The target is a fibronectin type III domain-containing protein from Cyclorrhapha, a group of flies, and the sequence here may be just one domain of it.

Target sequence: VPSQPSNFRATDIGETAVTLQWSRPTHSSENIVHYELYWNDTYANQDHHKRISNTESYTLDGLYPDTLYYIWLAARSQRGEGATTPPIPVRTKQYGKHF

The site is a β-sheet face carrying Y38, N40, N45 to H49, L68, Y70, W72 and P89, bordered by loop residues Q4, T42 and G82 to P87. The binder is an antibody Fv.

Starting design: VH: EVQLVESGGGLVQPGGSLRLSCAASGFTVSSYFMHWVRQAPGKGLEWVGALDLLGTTDYNSNLKSRFTISRDTSKNTVYLQMNSLRAEDTAVYYCARLSLFLSSGNFDYWGQGTLVTVSS VL: DIQMTQSPSSLSASVGDRVTITCRASESIDFFLSWYQQKPGKAPKLLIYNADSLQSGVPSRFSGSGSGTDFTLTISSLQPEDFATYYCKQRNILTATFGQGTKVEIK

The predicted pose of the binder on its target:
């Protein structure tokens, strides 16, 4: 199975959406088919999941404003889901704040 | 070799206070979500609370007003402060580390537990 | 809050029996369900994560299934060392919700 994706980070944080970027695993002979994105918001206290296409950027939307999320990512090959990144904490902006 | 060692349990009267310690080795406590879970004699597992990666705490709603979780990163130790103790708080208290990788969201290491007895 | 309900509360079985334990969540938790084994005097041990994924070092007679609200742990051929209490738990990186447990006794 693949190793964890590299350099996983939030590059744009909005009020209801977060743009994430990463690089594919650095040491893998396996063909990456998809990525598995996970998050947990501190408001709902549930883990969430979305399978995303084989890309190195994704915008996670439908989020609550001014809310802390933990977000983490794994690559998937035909052998299965690989190691996840450590969760990163991301807080969405409040309504009316622009930057 | 990851290890978690709880200490500080013992006999305490109703209304009393007690602080439990969870000394960690083989990893840095601030890099993981750290939890307390308790088990009354002959009963099931009950979540007490946790510290997240930012040091923010969350608690079982039934315990929130009486229990406080903290950490001391210089000693690589997590604490559970218990106040206004009641007989129903009698339990073995475990600290547990949350896995961040393949089995993420699950406890991969637990301490041996420390017994707290609340009795007059 | 999510509630996890296990069934049965206890069972007795003979070595070699197929044992099935169920867990129901009060609302959908997708595949975010884990199973733990606890022997007397010991801390719990993870068996199954993400509903059906076997933890490393766990014997293949253990298997898990289900999604949404209904989940099952199966022991295909019960062994003497499987006498224990089994807990389901919602997978969650912030909190933990356990079922009430199922005690498996050797008949």

Binder residues are prefixed H: or L: for the heavy or light chain, and target residues have no prefix. Numbering runs sequentially along each chain, without an antibody scheme. All structures are predicted, and every binding outcome is computed from them rather than measured. Each mutant is compared with the parent, the best design so far, and replaces it only if it improves on it.

## Mutant 1: H:S104R/L:L94F

H:S104 in CDR-H3 grazes W72, while L:L94 in CDR-L3 rests against N40, T42 and Y70. The pair is predicted to weaken binding.

The arginine finds no stable partner, and the phenylalanine only brushes N40, T42 and N45. H:L100 also loses its backbone hydrogen bond to T84. Either larger side chain may fit poorly.

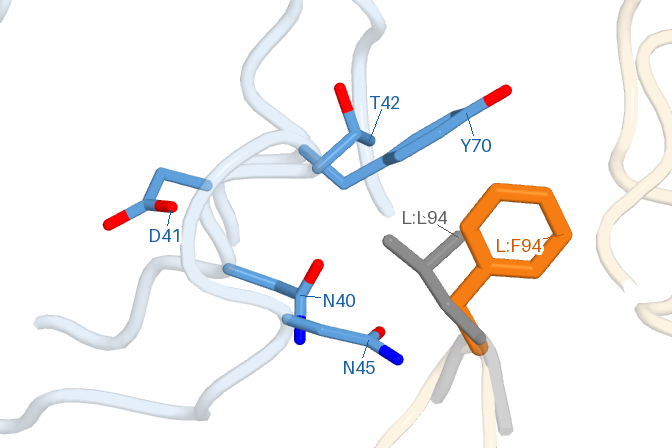
L:L94F near N40, T42, N45 and Y70, with the old side chain gray, the new one orange and target residues blue. The close-ups each come from a single predicted structure, whose polar contacts are dashed; the description keeps to bonds found in a majority of the models.

## Mutant 2: H:F33Y/H:L53W

H:F33 in CDR-H1 lies against Y70 and P87, and H:L53 in CDR-H2 also leans on Y70. Computed binding goes down.

Both new rings touch P87 but miss Y70. H:D52 and L:I93 stop packing against Y70 too, and H:L54 leaves L68. Added bulk probably disturbs the cluster around Y70, and a new hydrogen bond from L:N92 to N45 does not compensate.

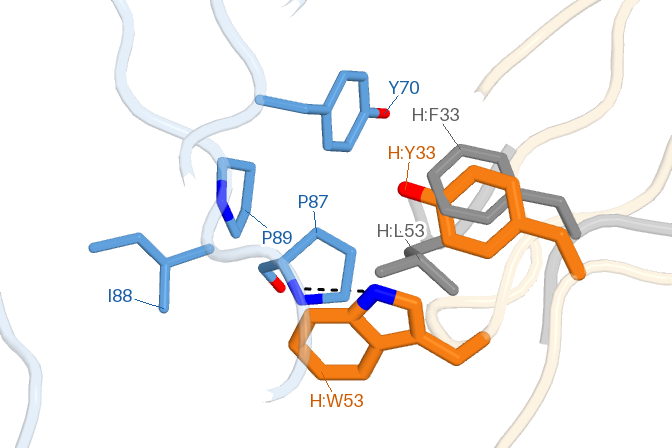
H:F33Y and H:L53W beside Y70, P87 and P89.

## Mutant 3: H:F33D/H:L102I

H:F33 covers Y70 and P87, and H:L102 in CDR-H3 sits against G82. The calculation strongly disfavors this mutant.

No reliable complex emerges, so its contacts are unknown. Putting a charge where a ring covered nonpolar surface is the likelier problem, though the isoleucine may contribute.

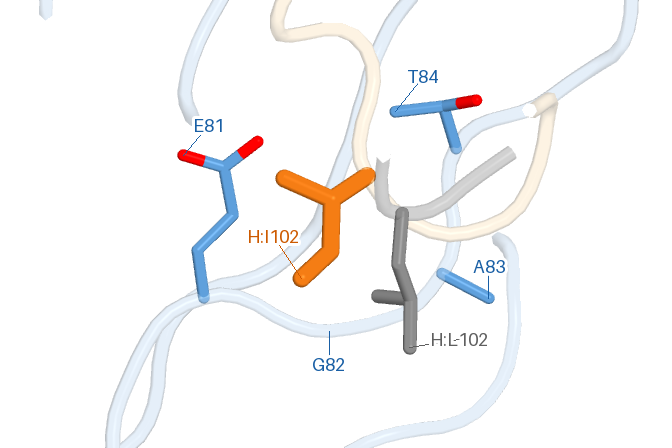
H:L102I near G82, A83 and T84.

## Mutant 4: H:L100F/L:R91Q

H:L100 in CDR-H3 touches P87 and hydrogen-bonds to T84 through its backbone. L:R91 in CDR-L3 lies against Y38 and forms a salt bridge with D47. The predicted effect is positive, and this becomes the parent.

H:F100 keeps the backbone bond and spans both P86 and P87, while L:Q91 only skims D47. Aromatic rings stack well on prolines, which could explain the gain, but the replacements are not tested separately. The salt bridge appears dispensable here.

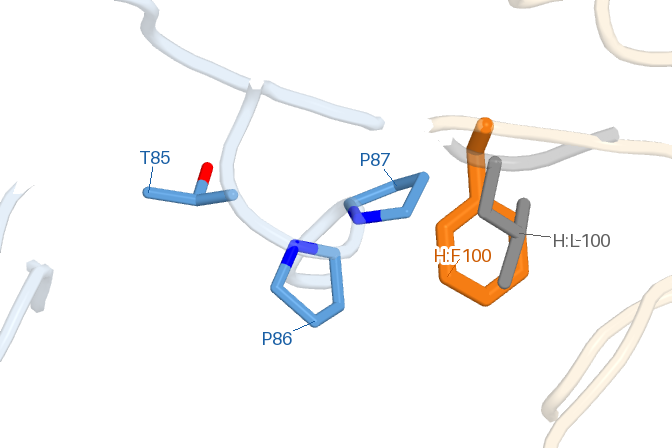
H:L100F beside T85, P86 and P87.

## Mutant 5: H:F33Y/H:L53I

In the new parent, H:F33 and H:L53 both rest on Y70. Replacing them is predicted to weaken binding sharply.

The complex is too uncertain to read contacts from. Both mutants containing H:F33Y fare poorly, so the hydroxyl may be unwelcome, but both also alter H:L53.

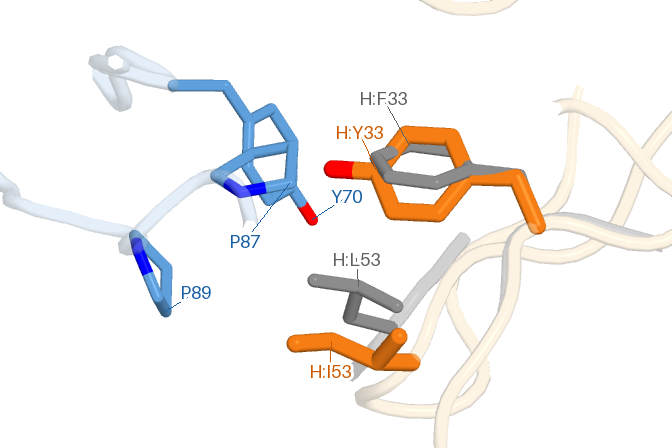
H:F33Y and H:L53I near Y70, P87 and P89, with the mutant laid onto the parent's pose.

## Mutant 6: L:E27Q/L:T95V

L:E27 in CDR-L1 has only a glancing contact with Q46, and L:T95 in CDR-L3 hydrogen-bonds to N45. Computed binding drops steeply.

Neither new residue holds on to the target. H:L53 gains P87, but H:L54 loses L68 and L:F31 loses Y38. Valine has threonine's shape without its hydroxyl, so the missing bond to N45 is a plausible cause.

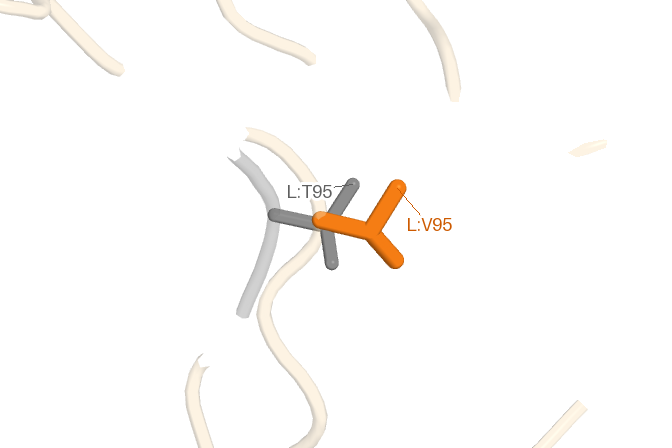
L:T95V with the parent laid onto the new pose, where no target residue is close enough to draw.

## Mutant 7: H:F33G/H:F101V

H:F33 contacts Y70, while H:F101 in CDR-H3 lightly touches Q4 and T84. The predicted effect is strongly negative.

The prediction settles on no dependable binding mode. Glycine removes the whole side chain next to Y70 and probably leaves a gap, although the heavy chain also loses a ring at 101.

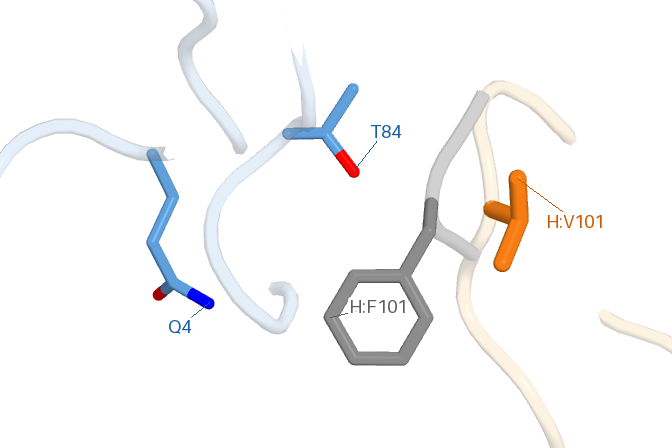
H:F101V near Q4 and T84.

## Mutant 8: L:F31L/L:L94I

L:F31 in CDR-L1 lies against Y38 and H49, and L:L94 touches N40, T42, N45 and Y70. Computed binding is essentially unchanged, so the parent stays.

L:L31 makes no lasting contact, L:I94 keeps only N45 and Y70, and H:F101 picks up A83. The lost contacts may contribute little, or the new one may offset them.

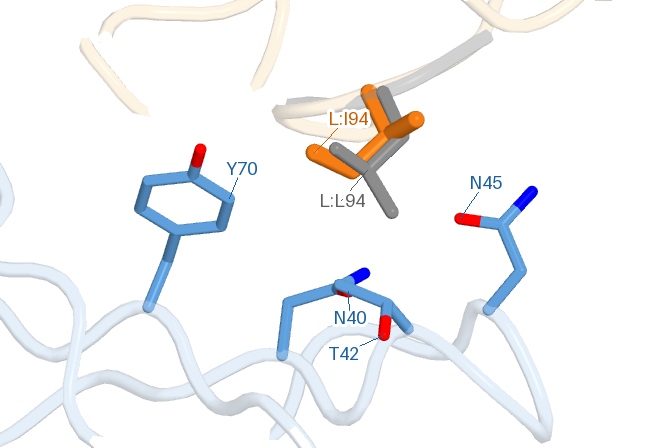
L:L94I among N40, T42, N45 and Y70.

## Mutant 9: H:D52E/H:D58R

Both positions are in CDR-H2. H:D52 hydrogen-bonds to Y70 and packs against it, while H:D58 has no consistent partner. The calculation favors the pair, and both are carried forward.

H:E52 keeps the hydrogen bond but gives up the packing. H:R58 reaches the backbone of T42, a natural job for a long hydrogen-bond donor. That added link is the likelier source of the gain, though it is not isolated.

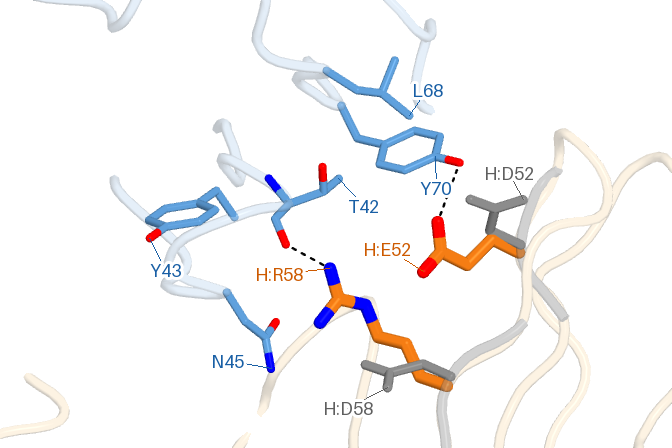
H:D52E and H:D58R near T42, Y43, L68 and Y70.

## Mutant 10: H:R58L/L:L94H

H:R58 bonds to the T42 backbone, and L:L94 nestles among N40, T42, N45 and Y70. This mutant is predicted to weaken binding greatly.

H:L58 cannot make that bond and loses touch with the target. L:H94 hydrogen-bonds to N40 and keeps N45 and Y70, but lets go of T42. H:L53 also leaves Y70 and H:L54 leaves L68, suggesting that CDR-H2 as a whole is less well seated.

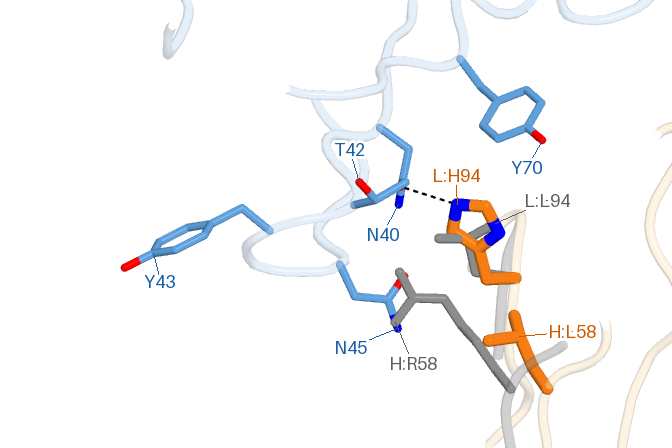
L:L94H and H:R58L around N40, T42, N45 and Y70.

## Mutant 11: L:I93N/L:T95Y

L:I93 in CDR-L3 packs against N40, Y70 and W72, and its backbone bonds to D47. L:T95 bonds to N45. Computed binding falls a long way.

No trustworthy complex is predicted. Asparagine is probably a poor match for the aromatic surface, and tyrosine may be too long to reproduce threonine's bond.

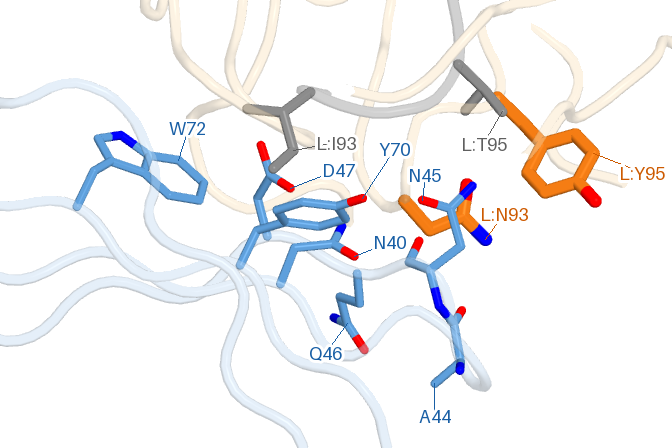
L:I93N and L:T95Y near N40, N45, D47, Y70 and W72, with the mutant laid onto the parent's pose.

## Mutant 12: L:N92L/L:T95L

L:N92 in CDR-L3 hydrogen-bonds to both the side chain and backbone of N45, and L:T95 bonds to the same residue. The mutant is heavily disfavored by the calculation.

L:L92 settles against Q46 and D47, L:L95 only grazes N45, and L:L94 loses N40, T42 and N45. H:F100 gains a backbone-to-backbone bond with T84. Leucine side chains cannot hydrogen-bond, so this loop has probably lost its polar anchor.

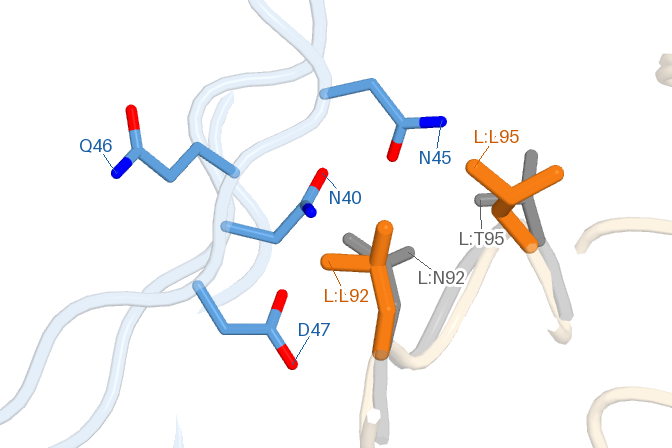
L:N92L and L:T95L near N40, N45, Q46 and D47.

## Mutant 13: H:L53V/H:F100Y

H:L53 rests on Y70, while H:F100 covers P86 and P87 and bonds to T84 through its backbone. The predicted effect is neutral, and the parent is kept.

Valine still reaches Y70, now joined by H:L54. Tyrosine preserves the proline contacts and adds a backbone-to-backbone bond with T84. Both conservative replacements seem tolerated, presumably because the packing survives.

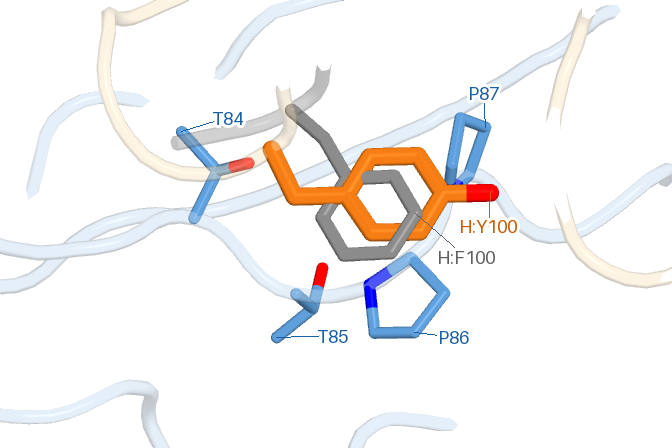
H:F100Y beside T84, P86 and P87.

## Mutant 14: H:E52D/H:S104T

H:E52 hydrogen-bonds to Y70, and H:S104 now lies against W72. Computed binding goes up, making this the parent.

The restored aspartate both bonds to Y70 and packs against it. H:T104 keeps W72 and adds a hydrogen bond to T84, while H:F101 gains Q4 and P86. Threonine's methyl and hydroxyl seem to suit a spot between an aromatic ring and a polar residue, but the reversion may share the credit.

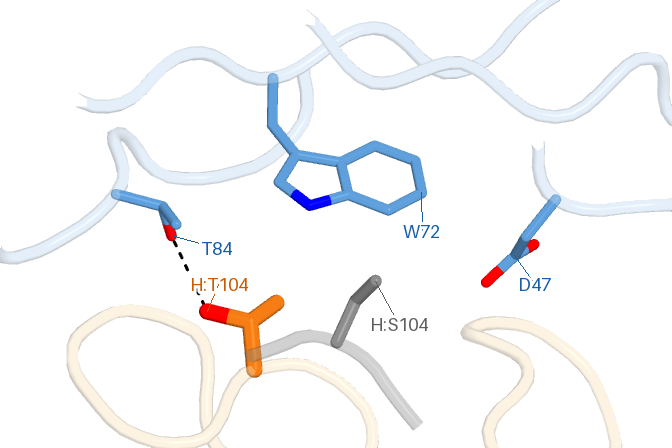
H:S104T near D47, W72 and T84.

## Mutant 15: L:F32I/L:N50Y

L:F32 in CDR-L1 contacts Y38, D47 and H48, while L:N50 in CDR-L2 just brushes Y38. The predicted effect is large and negative.

Neither new side chain stays in contact. H:F101 also loses its backbone bond with T84, and H:T104 leaves W72. Isoleucine may fail to fill the ring's space, or tyrosine may crowd the interface.

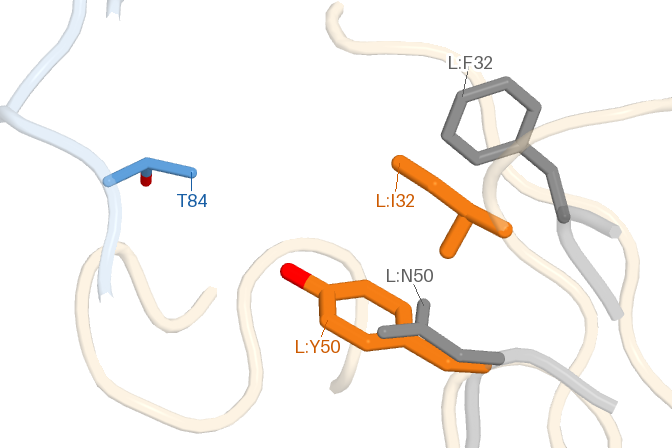
L:F32I and L:N50Y with T84 drawn and the parent laid onto the new pose.

## Mutant 16: H:R58P/H:F100I

H:R58 holds the T42 backbone, and H:F100 lies across P86 and P87 with a backbone bond to T84. The pair is predicted to weaken binding.

Proline makes no regular contact. Isoleucine keeps its backbone bonding to T84 but loses both prolines, although H:L53 picks up P87. Each replacement removes an interaction, so either could explain the decline.

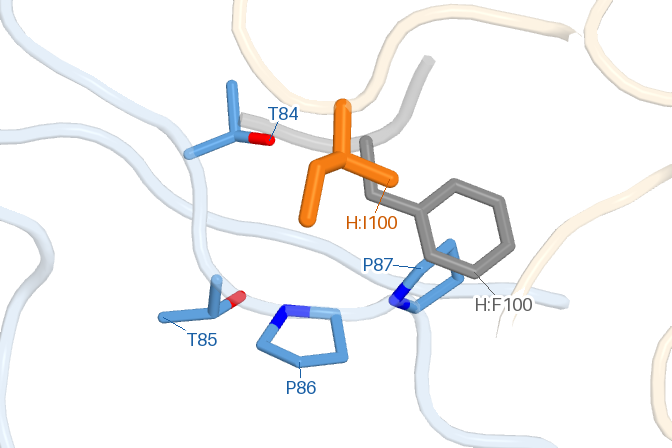
H:F100I near T84, P86 and P87.

## Mutant 17: H:F101L/L:I93P

H:F101 packs against Q4 and P86 and bonds backbone to backbone with T84. L:I93 touches N40, W72 and P87, with a backbone bond to D47. Computed binding goes down markedly.

H:L101 only skims A83 and T84, H:L102 loses A83, and H:T104 loses its bond to T84. L:P93 keeps N40 and W72 but drops P87 and the D47 bond, probably because proline has no backbone NH. Both CDR3 loops appear to loosen.

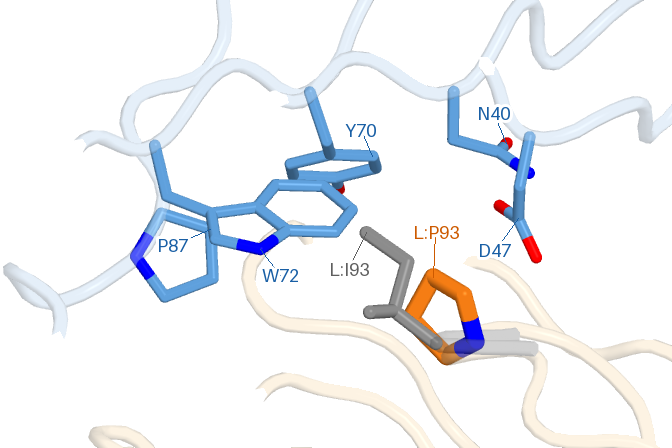
L:I93P among N40, D47, Y70, W72 and P87.

## Mutant 18: H:L53W/L:N92H

H:L53 leans on Y70, and L:N92 bonds to the side chain and backbone of N45. The calculation disfavors this mutant by a wide margin.

Histidine keeps the N45 bonds, adds one to N40 and touches Q46, while H:T104 gains a bond to W72. Tryptophan, however, sits on P86 and P87 instead of Y70. H:L54 loses L68, H:R58 loses T42 and H:F101 loses Q4. As in mutant 2, the big ring may displace CDR-H2.

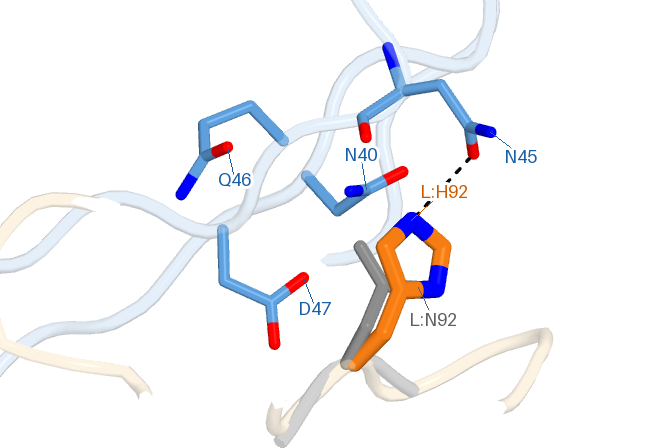
L:N92H near N40, N45, Q46 and D47.

## What the predictions favor

The best design is mutant 14, which differs from the start by H:D58R/H:L100F/H:S104T/L:R91Q. It is predicted to bind much more strongly than the starting design, with a confidently modelled interface.

Final design: VH: EVQLVESGGGLVQPGGSLRLSCAASGFTVSSYFMHWVRQAPGKGLEWVGALDLLGTTRYNSNLKSRFTISRDTSKNTVYLQMNSLRAEDTAVYYCARLSFFLSTGNFDYWGQGTLVTVSS VL: DIQMTQSPSSLSASVGDRVTITCRASESIDFFLSWYQQKPGKAPKLLIYNADSLQSGVPSRFSGSGSGTDFTLTISSLQPEDFATYYCKQQNILTATFGQGTKVEIK

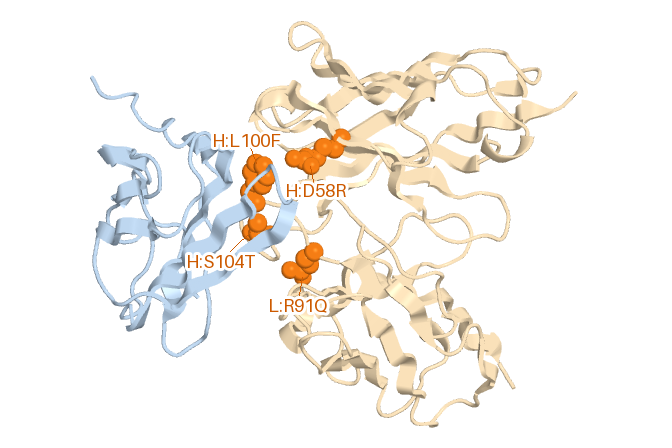
The final complex, with the target pale blue, the binder pale orange and side chains that differ from the start as orange spheres.

All replacements come in pairs, so preferences at single positions are inferences. Around Y70, the predictions favor phenylalanine at H:33, an acidic hydrogen-bond partner at H:52 and a modest aliphatic residue at H:53. Beside them, H:L54 covers L68 and P89, and arginine at H:58 reaches the T42 backbone.

The T84 to P87 loop appears to want aromatic rings at H:100 and H:101, backed by main-chain hydrogen bonds to T84. Threonine at H:104 links T84 and W72.

On the light chain, the predictions favor asparagine at L:92 and threonine at L:95 for bonding to N45. Between them, isoleucine at L:93 packs against W72 with its backbone free to bond to D47, and leucine or isoleucine suits L:94. Phenylalanine at L:32 covers Y38, while the ring at L:31 and the salt bridge from L:91 look less important.

The predictions argue against replacing H:F33, putting bulk at H:53 or H:104, placing a ring at L:94, using asparagine or proline at L:93, and making the partners of N45 nonpolar.